Designing a minibinder against a DUF6970 domain-containing protein

The target is a DUF6970 domain-containing protein from Flavobacteriaceae.

Target sequence: MKKLTLIICIILSISSCEKNDDEINYPTCLQTRINNFIENYGVQNPRSNIKKYTYQNQSVYIFYANNVSDEHFSVIDENCNTICSFGSIAGNNTCDNWESAELIETVWTDNR

Starting binder sequence: SEQDREFRRFLRRVRRFLRRFQRGELSEEEAEREFQEFEEEFQEYRQYPEFRNDGQFQFRYQQFKDDRQEFRRRQQ

Here is the predicted structure of the unmutated complex.
Amino acid sequence: MKKLTLIICIILSISSCEKNDDEINYPTCLQTRINNFIENYGVQNPRSNIKKYTYQNQSVYIFYANNVSDEHFSVIDENCNTICSFGSIAGNNTCDNWESAELIETVWTDNR
Amino acid sequence: SEQDREFRRFLRRVRRFLRRFQRGELSEEEAEREFQEFEEEFQEYRQYPEFRNDGQFQFRYQQFKDDRQEFRRRQQ
């Protein structure tokens, strides 16, 4: 809330004809996945979110749906192609050296 | 094996802890203690390639580091 207030004050000083929503900081192809999730599932606790990482010299994303206890997680690139995955059901990790990944930020949180 | 069962139990404990933290169910003191204790266990398992290279391990350890960073941010 307080952080949003500070941003609003700055935005008002520019008198833009186009209101700035906070810029989407994830590939637009992820919006489809977000919309499908929202249509099929309610708010989760903990909240569903998407995190962005640097991995193998590229930006990658993981969608933490948080809707089941034992999830399969895909690491996806800027074009929403799956690079590799983590599967508790499938067994072994197909992501080489995921320990080297660096979290950049949370780019979406389900705030419904 | 017994070691594998203990390892899988550890990963389930981590998952449960992180959910409780994310739900706000822990006091600051409890969270600080648990983050430190789990970090020590992660480092113990990381010494062995069969655990360090396990997909669930890598995934949970990254989640753990993400949440610990968030916890430290809240303490400012």
């Amino acid at each position: 809330m307080k952080k949003l207030t500070l941003i609003i004050c700055i935005i008002l000083s520019i008198s833009s004809c186009e209101k700035n929503d906070d810029e989407i900081n994830y590939p637009t192809c992820l919006q489809t996945r977000i919309n499908n999730f929202i249509e099929n599932y309610g708010v989760q606790n903990p909240r569903s979110n998407i995190k962005k990482y640097t991995y193998q010299n590229q930006s990658v994303y993981i969608f933490y749906a948080n809707n089941v206890s034992d999830e399969h997680f895909s690491v996806i690139d800027e074009n929403c192609n799956t690079i590799c995955s983590f599967g508790s059901i499938a067994g072994n990790n197909t992501c080489d050296n995921w320990e080297s990944a660096e979290l950049i930020e949370t780019v979406w949180t389900d705030n419904r | 094996s017994e070691q594998d069962r203990e390892f899988r139990r550890f990963l389930r404990r981590v998952r449960r802890f992180l959910r409780r933290f994310q739900r706000g169910e822990l006091s600051e003191e409890e969270a600080e203690r648990e983050f430190q204790e789990f970090e020590e266990e992660f480092q113990e398992y990381r010494q062995y390639p069969e655990f360090r290279n396990d997909g669930q391990f890598q995934f949970r350890y990254q989640q753990f580091k993400d949440d610990r960073q968030e916890f430290r941010r809240r303490q400012q």

None of these binders has been made or tested; all structures and binding effects are computed predictions.

The first step combines Gln47→Arg and Gly55→Pro, and our computational screen predicts much weaker binding. The binder's Gln47, in helix 2, has no steady target contact, while Gly55, in helix 4, grazes the target's Phe86 and Asn93. The variant has no reliable docked structure. Proline lacks the backbone NH used in helical hydrogen bonds, making it the likelier culprit, though the pairing prevents a firm conclusion.

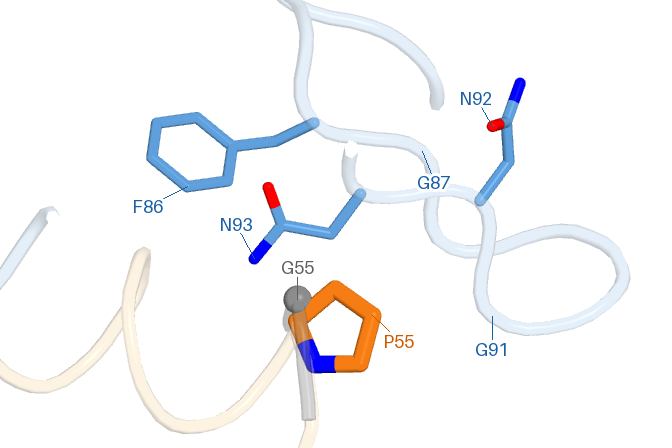
Gly55→Pro near the target's Phe86 and Asn93, with the old side chain gray, the new one orange and target residues blue. These views use one predicted model apiece and draw its polar contacts as dashes; some don't hold up in repeat predictions, and the text doesn't count them.

With Arg19→Tyr and Asp66→Tyr in place, the binder is predicted to fall far below the starting design. Arg19, in helix 1, only brushes the target's Pro46. Asp66, in helix 4, lies against the target's Lys51 and Leu103 and hydrogen-bonds to its Tyr53. A bulky ring may not fit there, but the variant cannot be placed confidently enough to tell.

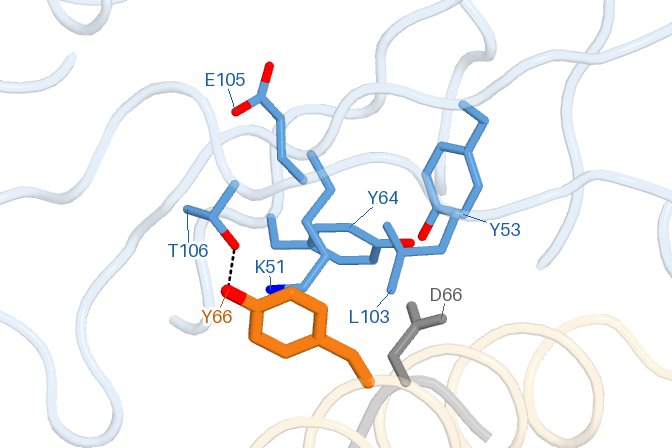
Asp66→Tyr with the target's Lys51, Tyr53 and Leu103.

Next, Gly55→Pro is paired with Arg60→Tyr, which looks like a large downgrade in silico. Arg60, also in helix 4, makes only glancing contact with the target's Ser69. Again no dependable complex emerges. Two setbacks sharing Pro55 add to the suspicion against proline and say little about Tyr60.

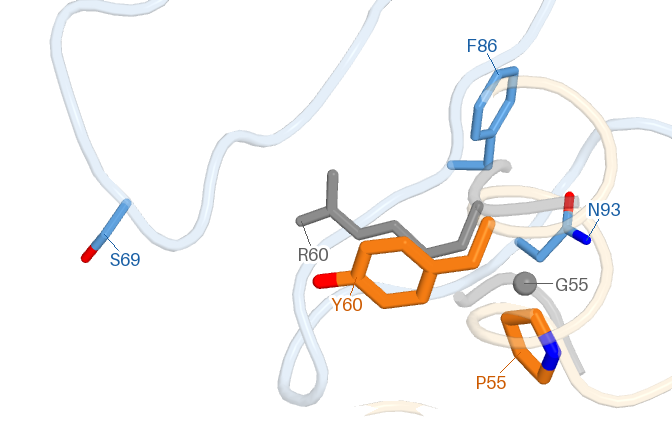
Gly55→Pro and Arg60→Tyr with the target's Ser69, Phe86 and Asn93.

Modelling Phe51→Tyr with Lys65→Arg suggests poorer binding. The binder's position 51, in helix 3, makes no lasting target contact with either ring. In helix 4, Lys65 skims the target's Glu99, and Arg65 skims both Trp98 and Glu99. The binder's Gln58 also gains contact with Glu99, so the contacts do not explain the decline. The starting design remains the best so far.

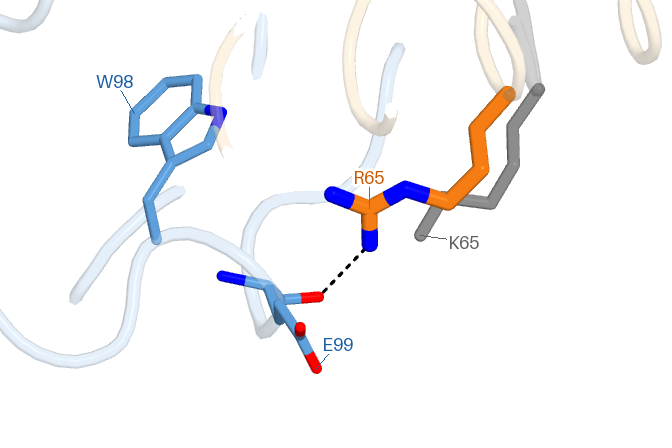
Lys65→Arg beside the target's Trp98 and Glu99.

Arg60→Tyr together with Gln62→Arg, both in helix 4, is predicted to strengthen binding greatly. Tyr60 exchanges a faint contact with the target's Ser69 for packing against its Ile89. Gln62 rests on the target's Tyr53 and Trp98, whereas the longer Arg62 hydrogen-bonds to the backbone of Ala101.

The binder also shifts. Its Asp66 loses the hydrogen bond to Tyr53, but Arg8 and Leu11 of helix 1 now pack against Ile89, with Arg8 also bonding to that residue's backbone. Enclosing this hydrophobic loop residue between two helices plausibly explains the gain, though neither mutation can take sole credit. Both are carried forward.

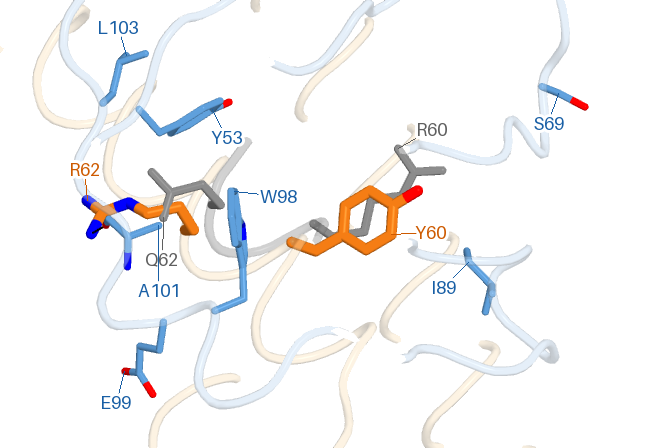
Arg60→Tyr and Gln62→Arg with the target's Tyr53, Ile89, Trp98 and Ala101.

With Tyr60→Pro and Asp66→Leu, the binder is expected to badly underperform the best design so far. These mutations remove the ring that covers the target's Ile89 and the carboxylate beside its Leu103. Leucine might seem a natural neighbor for Leu103, but no credible binding arrangement is found, and a proline within helix 4 could mask any benefit.

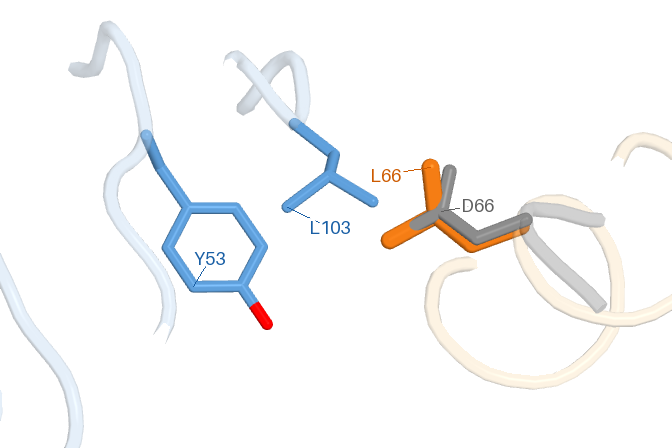
Asp66→Leu, laid onto the earlier design's pose, near the target's Tyr53 and Leu103.

Checked in silico, Gln56→Glu with Asp66→Arg looks like a severe downgrade, with no trustworthy docking. The binder's Gln56, in helix 4, hydrogen-bonds to the target's Asn93 and the backbone of Gly87 and Ser88, and packs against Ile89 and Asn93. Glutamate has nearly the same shape but cannot donate hydrogen bonds, so it probably suits this loop poorly. The charge reversal beside the target's Leu103 may also contribute.

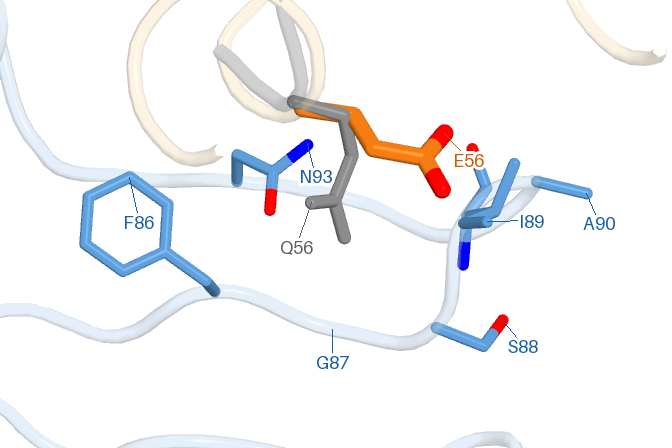
Gln56→Glu, laid onto the earlier design's pose, with the target's Gly87, Ser88, Ile89 and Asn93.

Calculations on Arg46→Tyr with Tyr61→Ser suggest better binding. The binder's Arg46, in helix 2, forms a salt bridge with the target's Glu99; Tyr46 instead hydrogen-bonds to that glutamate and packs against it. In helix 4, Tyr61 has no steady target contact, and Ser61 just reaches Glu99. An exposed salt bridge competes with water, so a hydrogen bond backed by a ring may be worth more. The pair is kept.

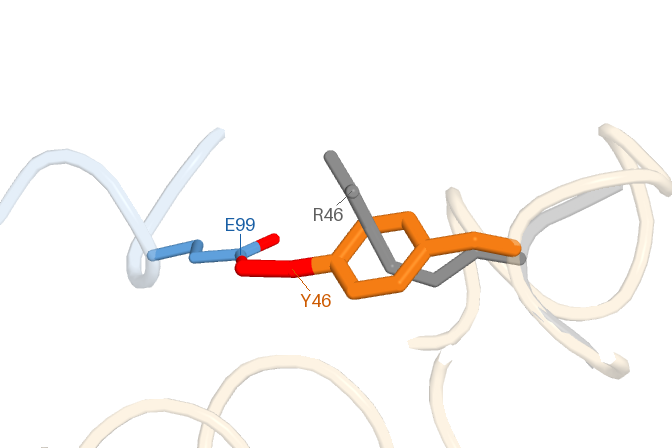
Arg46→Tyr beside the target's Glu99.

The next step combines Arg23→Ala with the reversal Ser61→Tyr, and our screen predicts stronger binding. In helix 1, Ala23 gives up arginine's hydrogen bond to the backbone of the target's Asn45 but still packs against Asn45 and Pro46. One turn away, the binder's Arg19 gains a salt bridge with the target's Glu71, perhaps because the helix settles more comfortably. Tyr61 again makes no steady contact, so the faint touch from Ser61 appears dispensable. This becomes the best design so far.

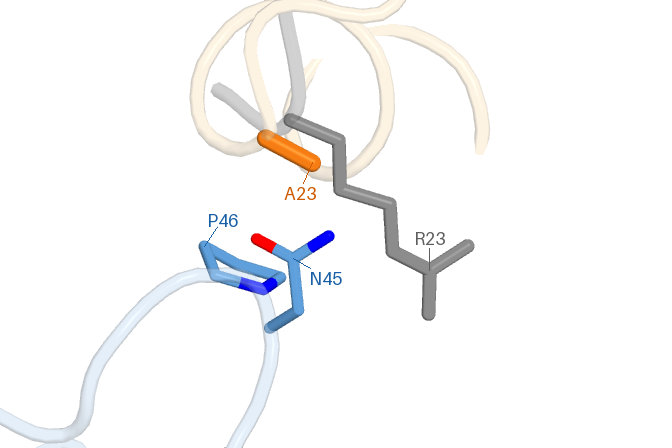
Arg23→Ala beside the target's Asn45 and Pro46.

With Arg15→Lys and Phe59→Ala, predicted binding drops sharply and the binder's placement becomes uncertain. Arg15, in helix 1, hydrogen-bonds to the backbone of the target's Ser69, forms a salt bridge with Asp70 and packs against both and Ile89. Phe59, in helix 4, sits among the target's Tyr64, Phe73, Phe86 and Trp98. Lysine offers fewer hydrogen-bonding options, and alanine would leave the aromatic pocket largely empty; either could be costly.

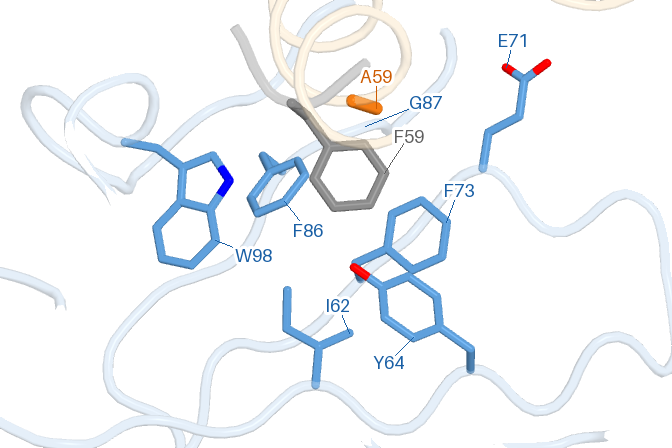
Phe59→Ala with the target's Tyr64, Phe73, Phe86 and Trp98.

Phe59→Tyr with Asp66→Glu also looks like a large downgrade in silico. Both are conservative mutations, yet no convincing complex forms. Tyrosine would bring a hydroxyl into the target's aromatic pocket, where it may lack room or a partner, and glutamate lengthens the side chain beside the target's Leu103. Their effects cannot be separated.

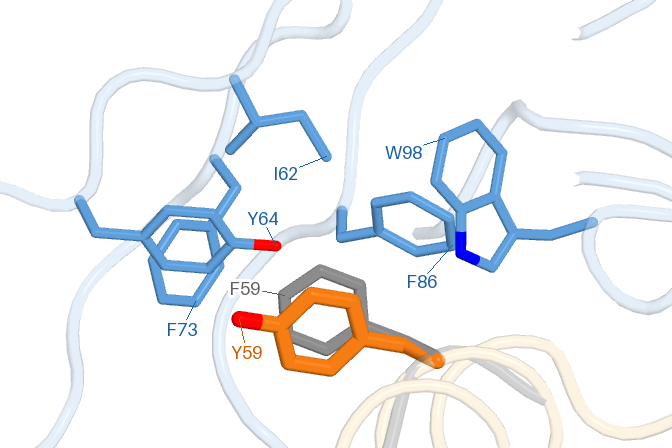
Phe59→Tyr, laid onto the earlier design's pose, with the target's Tyr64, Phe73, Phe86 and Trp98.

Modelling Tyr46→Phe with Asp66→Asn suggests far poorer binding, again without a reliable structure. Phenylalanine lacks the hydroxyl that bonds to the target's Glu99, while asparagine keeps aspartate's size but removes its charge. Every replacement of Asp66 so far accompanies a large predicted loss, though always with a second mutation. Its modest contact with the target's Leu103 does not explain that pattern.

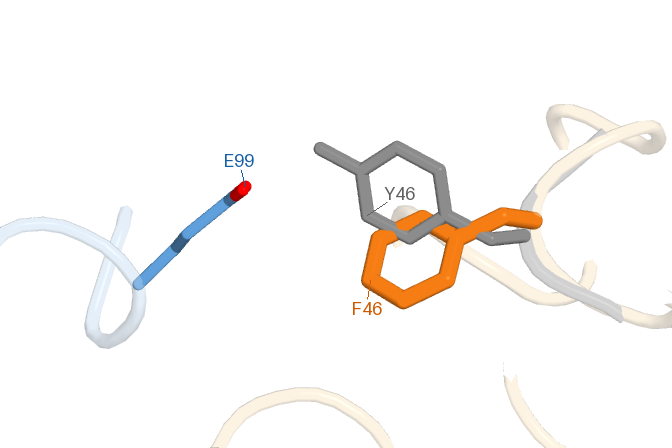
Tyr46→Phe, laid onto the earlier design's pose, beside the target's Glu99.

Tyr46→Leu with Arg62→Tyr is predicted to weaken binding greatly. Leu46 loses hold of the target's Glu99. Arg62 packs on the target's Trp98 and bonds to the Ala101 backbone; Tyr62 lies against Phe86, Trp98 and Glu99 but lacks that bond. The binder shifts, bringing its Phe59 and Tyr60 against the target's Glu71 and taking Arg8 and Leu11 off Ile89. The new packing apparently cannot make up for these losses.

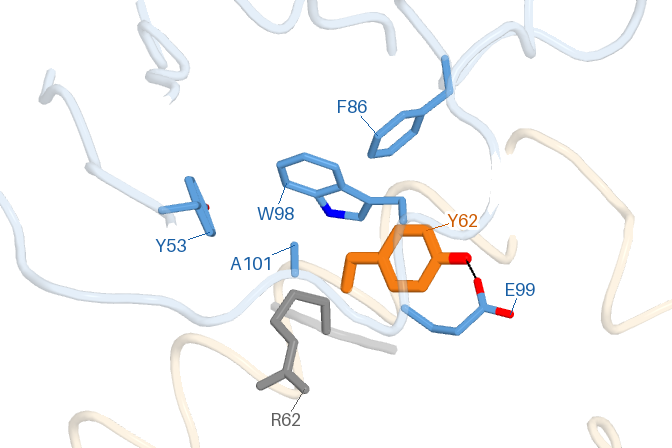
Arg62→Tyr with the target's Phe86, Trp98, Glu99 and Ala101.

With Arg8→Ser and Arg62→Leu, the binder is expected to trail the best design so far by a wide margin. No confident placement is found. Serine is probably too short to reproduce Arg8's packing and backbone bond at the target's Ile89, and leucine's side chain cannot hydrogen-bond to Ala101. The pair thus removes likely anchors from both helix 1 and helix 4.

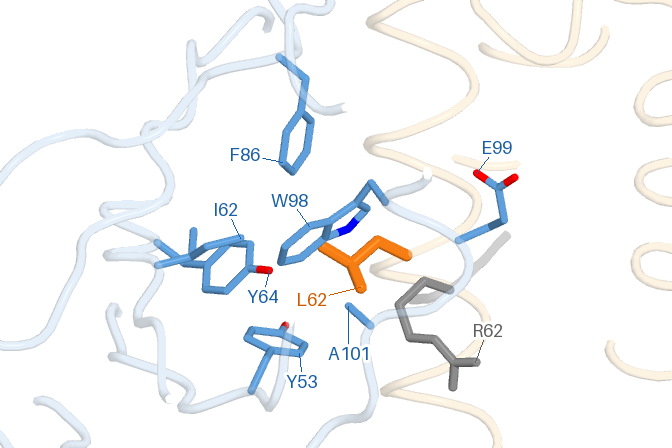
Arg62→Leu with the target's Tyr53, Trp98 and Ala101.

Restoring two starting residues, Tyr46→Arg and Arg62→Gln, looks like a major downgrade in silico. Arg46 regains its salt bridge with the target's Glu99, and Gln62 packs on Tyr53 and Trp98, bonding to Trp98 instead of Ala101. The binder shifts and makes new contacts with the target's Gly87, Asn93 and Glu99, but Arg8 and Leu11 again leave Ile89, even with Tyr60 present. Since they reach Ile89 in an earlier design carrying Arg46, we can infer that Arg62 helps set the favorable orientation.

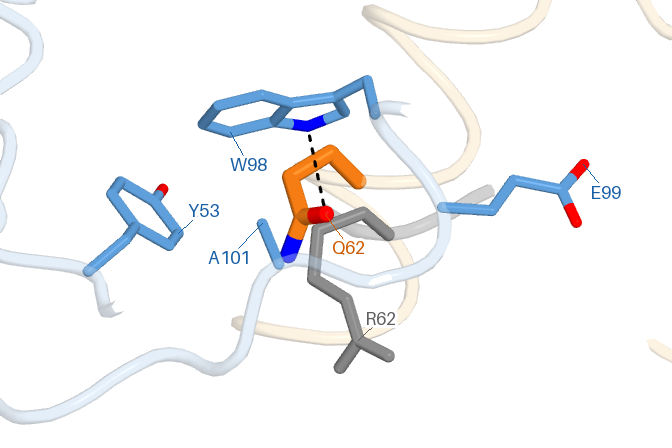
Arg62→Gln with the target's Tyr53, Trp98 and Ala101.

Calculations on Arg15→Ile with Tyr46→Glu suggest much poorer binding. Ile15 still packs against the target's Ile89 but loses the Ser69 hydrogen bond and the Asp70 salt bridge. The binder's Arg19 gains contact with the target's Pro46 while losing its own bond to Ser69. Glu46 makes no steady contact, plausibly because the target's Glu99 repels it. Both mutations remove a partner for an acidic residue, and either may drive the loss.

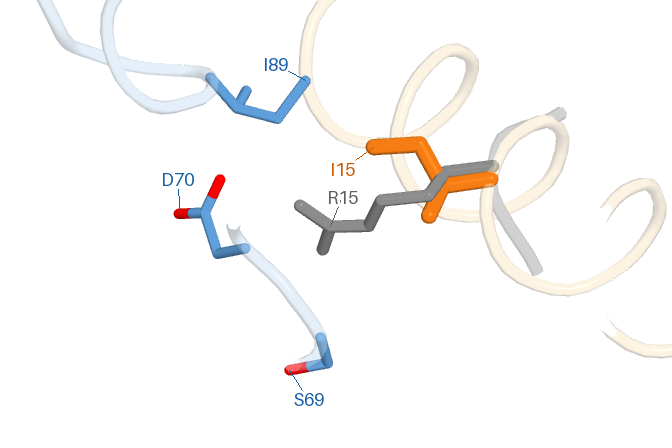
Arg15→Ile with the target's Ser69, Asp70 and Ile89.

The best design overall carries Arg23→Ala, Arg46→Tyr, Arg60→Tyr and Gln62→Arg. It is predicted to bind far better than the starting design, with a confidently modelled interface.

Final binder sequence: SEQDREFRRFLRRVRRFLRRFQAGELSEEEAEREFQEFEEEFQEYYQYPEFRNDGQFQFYYRQFKDDRQEFRRRQQ

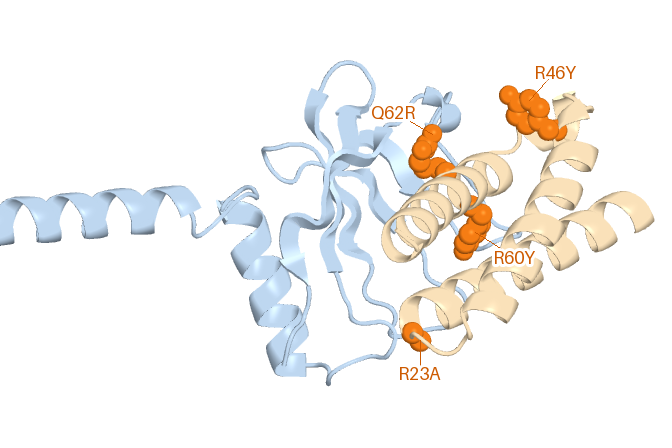
The whole final complex, with the target pale blue, the binder pale orange and side chains that differ from the start as orange spheres.

The predictions favor a binder that covers two hydrophobic features of this target. Its aromatic pocket of Tyr64, Phe73, Phe86 and Trp98 takes phenylalanine at binder position 59. Its Ile89 is enclosed by the binder's Arg8, Leu11, Arg12, Arg15, Gln56 and Tyr60.

Around these, the models favor hydrogen-bond donors. Arginines at binder positions 15 and 19 engage the target's acidic loop from Val68 to Glu71. Gln56 bonds to the target's Gly87, Ser88 and Asn93, and Gln58 to the backbone of Trp98 and Glu99. Arginine at binder position 62 reaches the target's Ala101 backbone, and tyrosine at 46 meets Glu99. The binder's Gln22 and a small Ala23 suffice beside the target's Pro46, and Asp66 is best retained beside Leu103.

The predictions argue against proline in helix 4, against shrinking Phe59 or adding a hydroxyl to it, against acidic or purely nonpolar replacements for the donors, and against new contacts that cost helix 1 its hold on Ile89. Because every step changes two residues, these preferences for single positions remain inferences.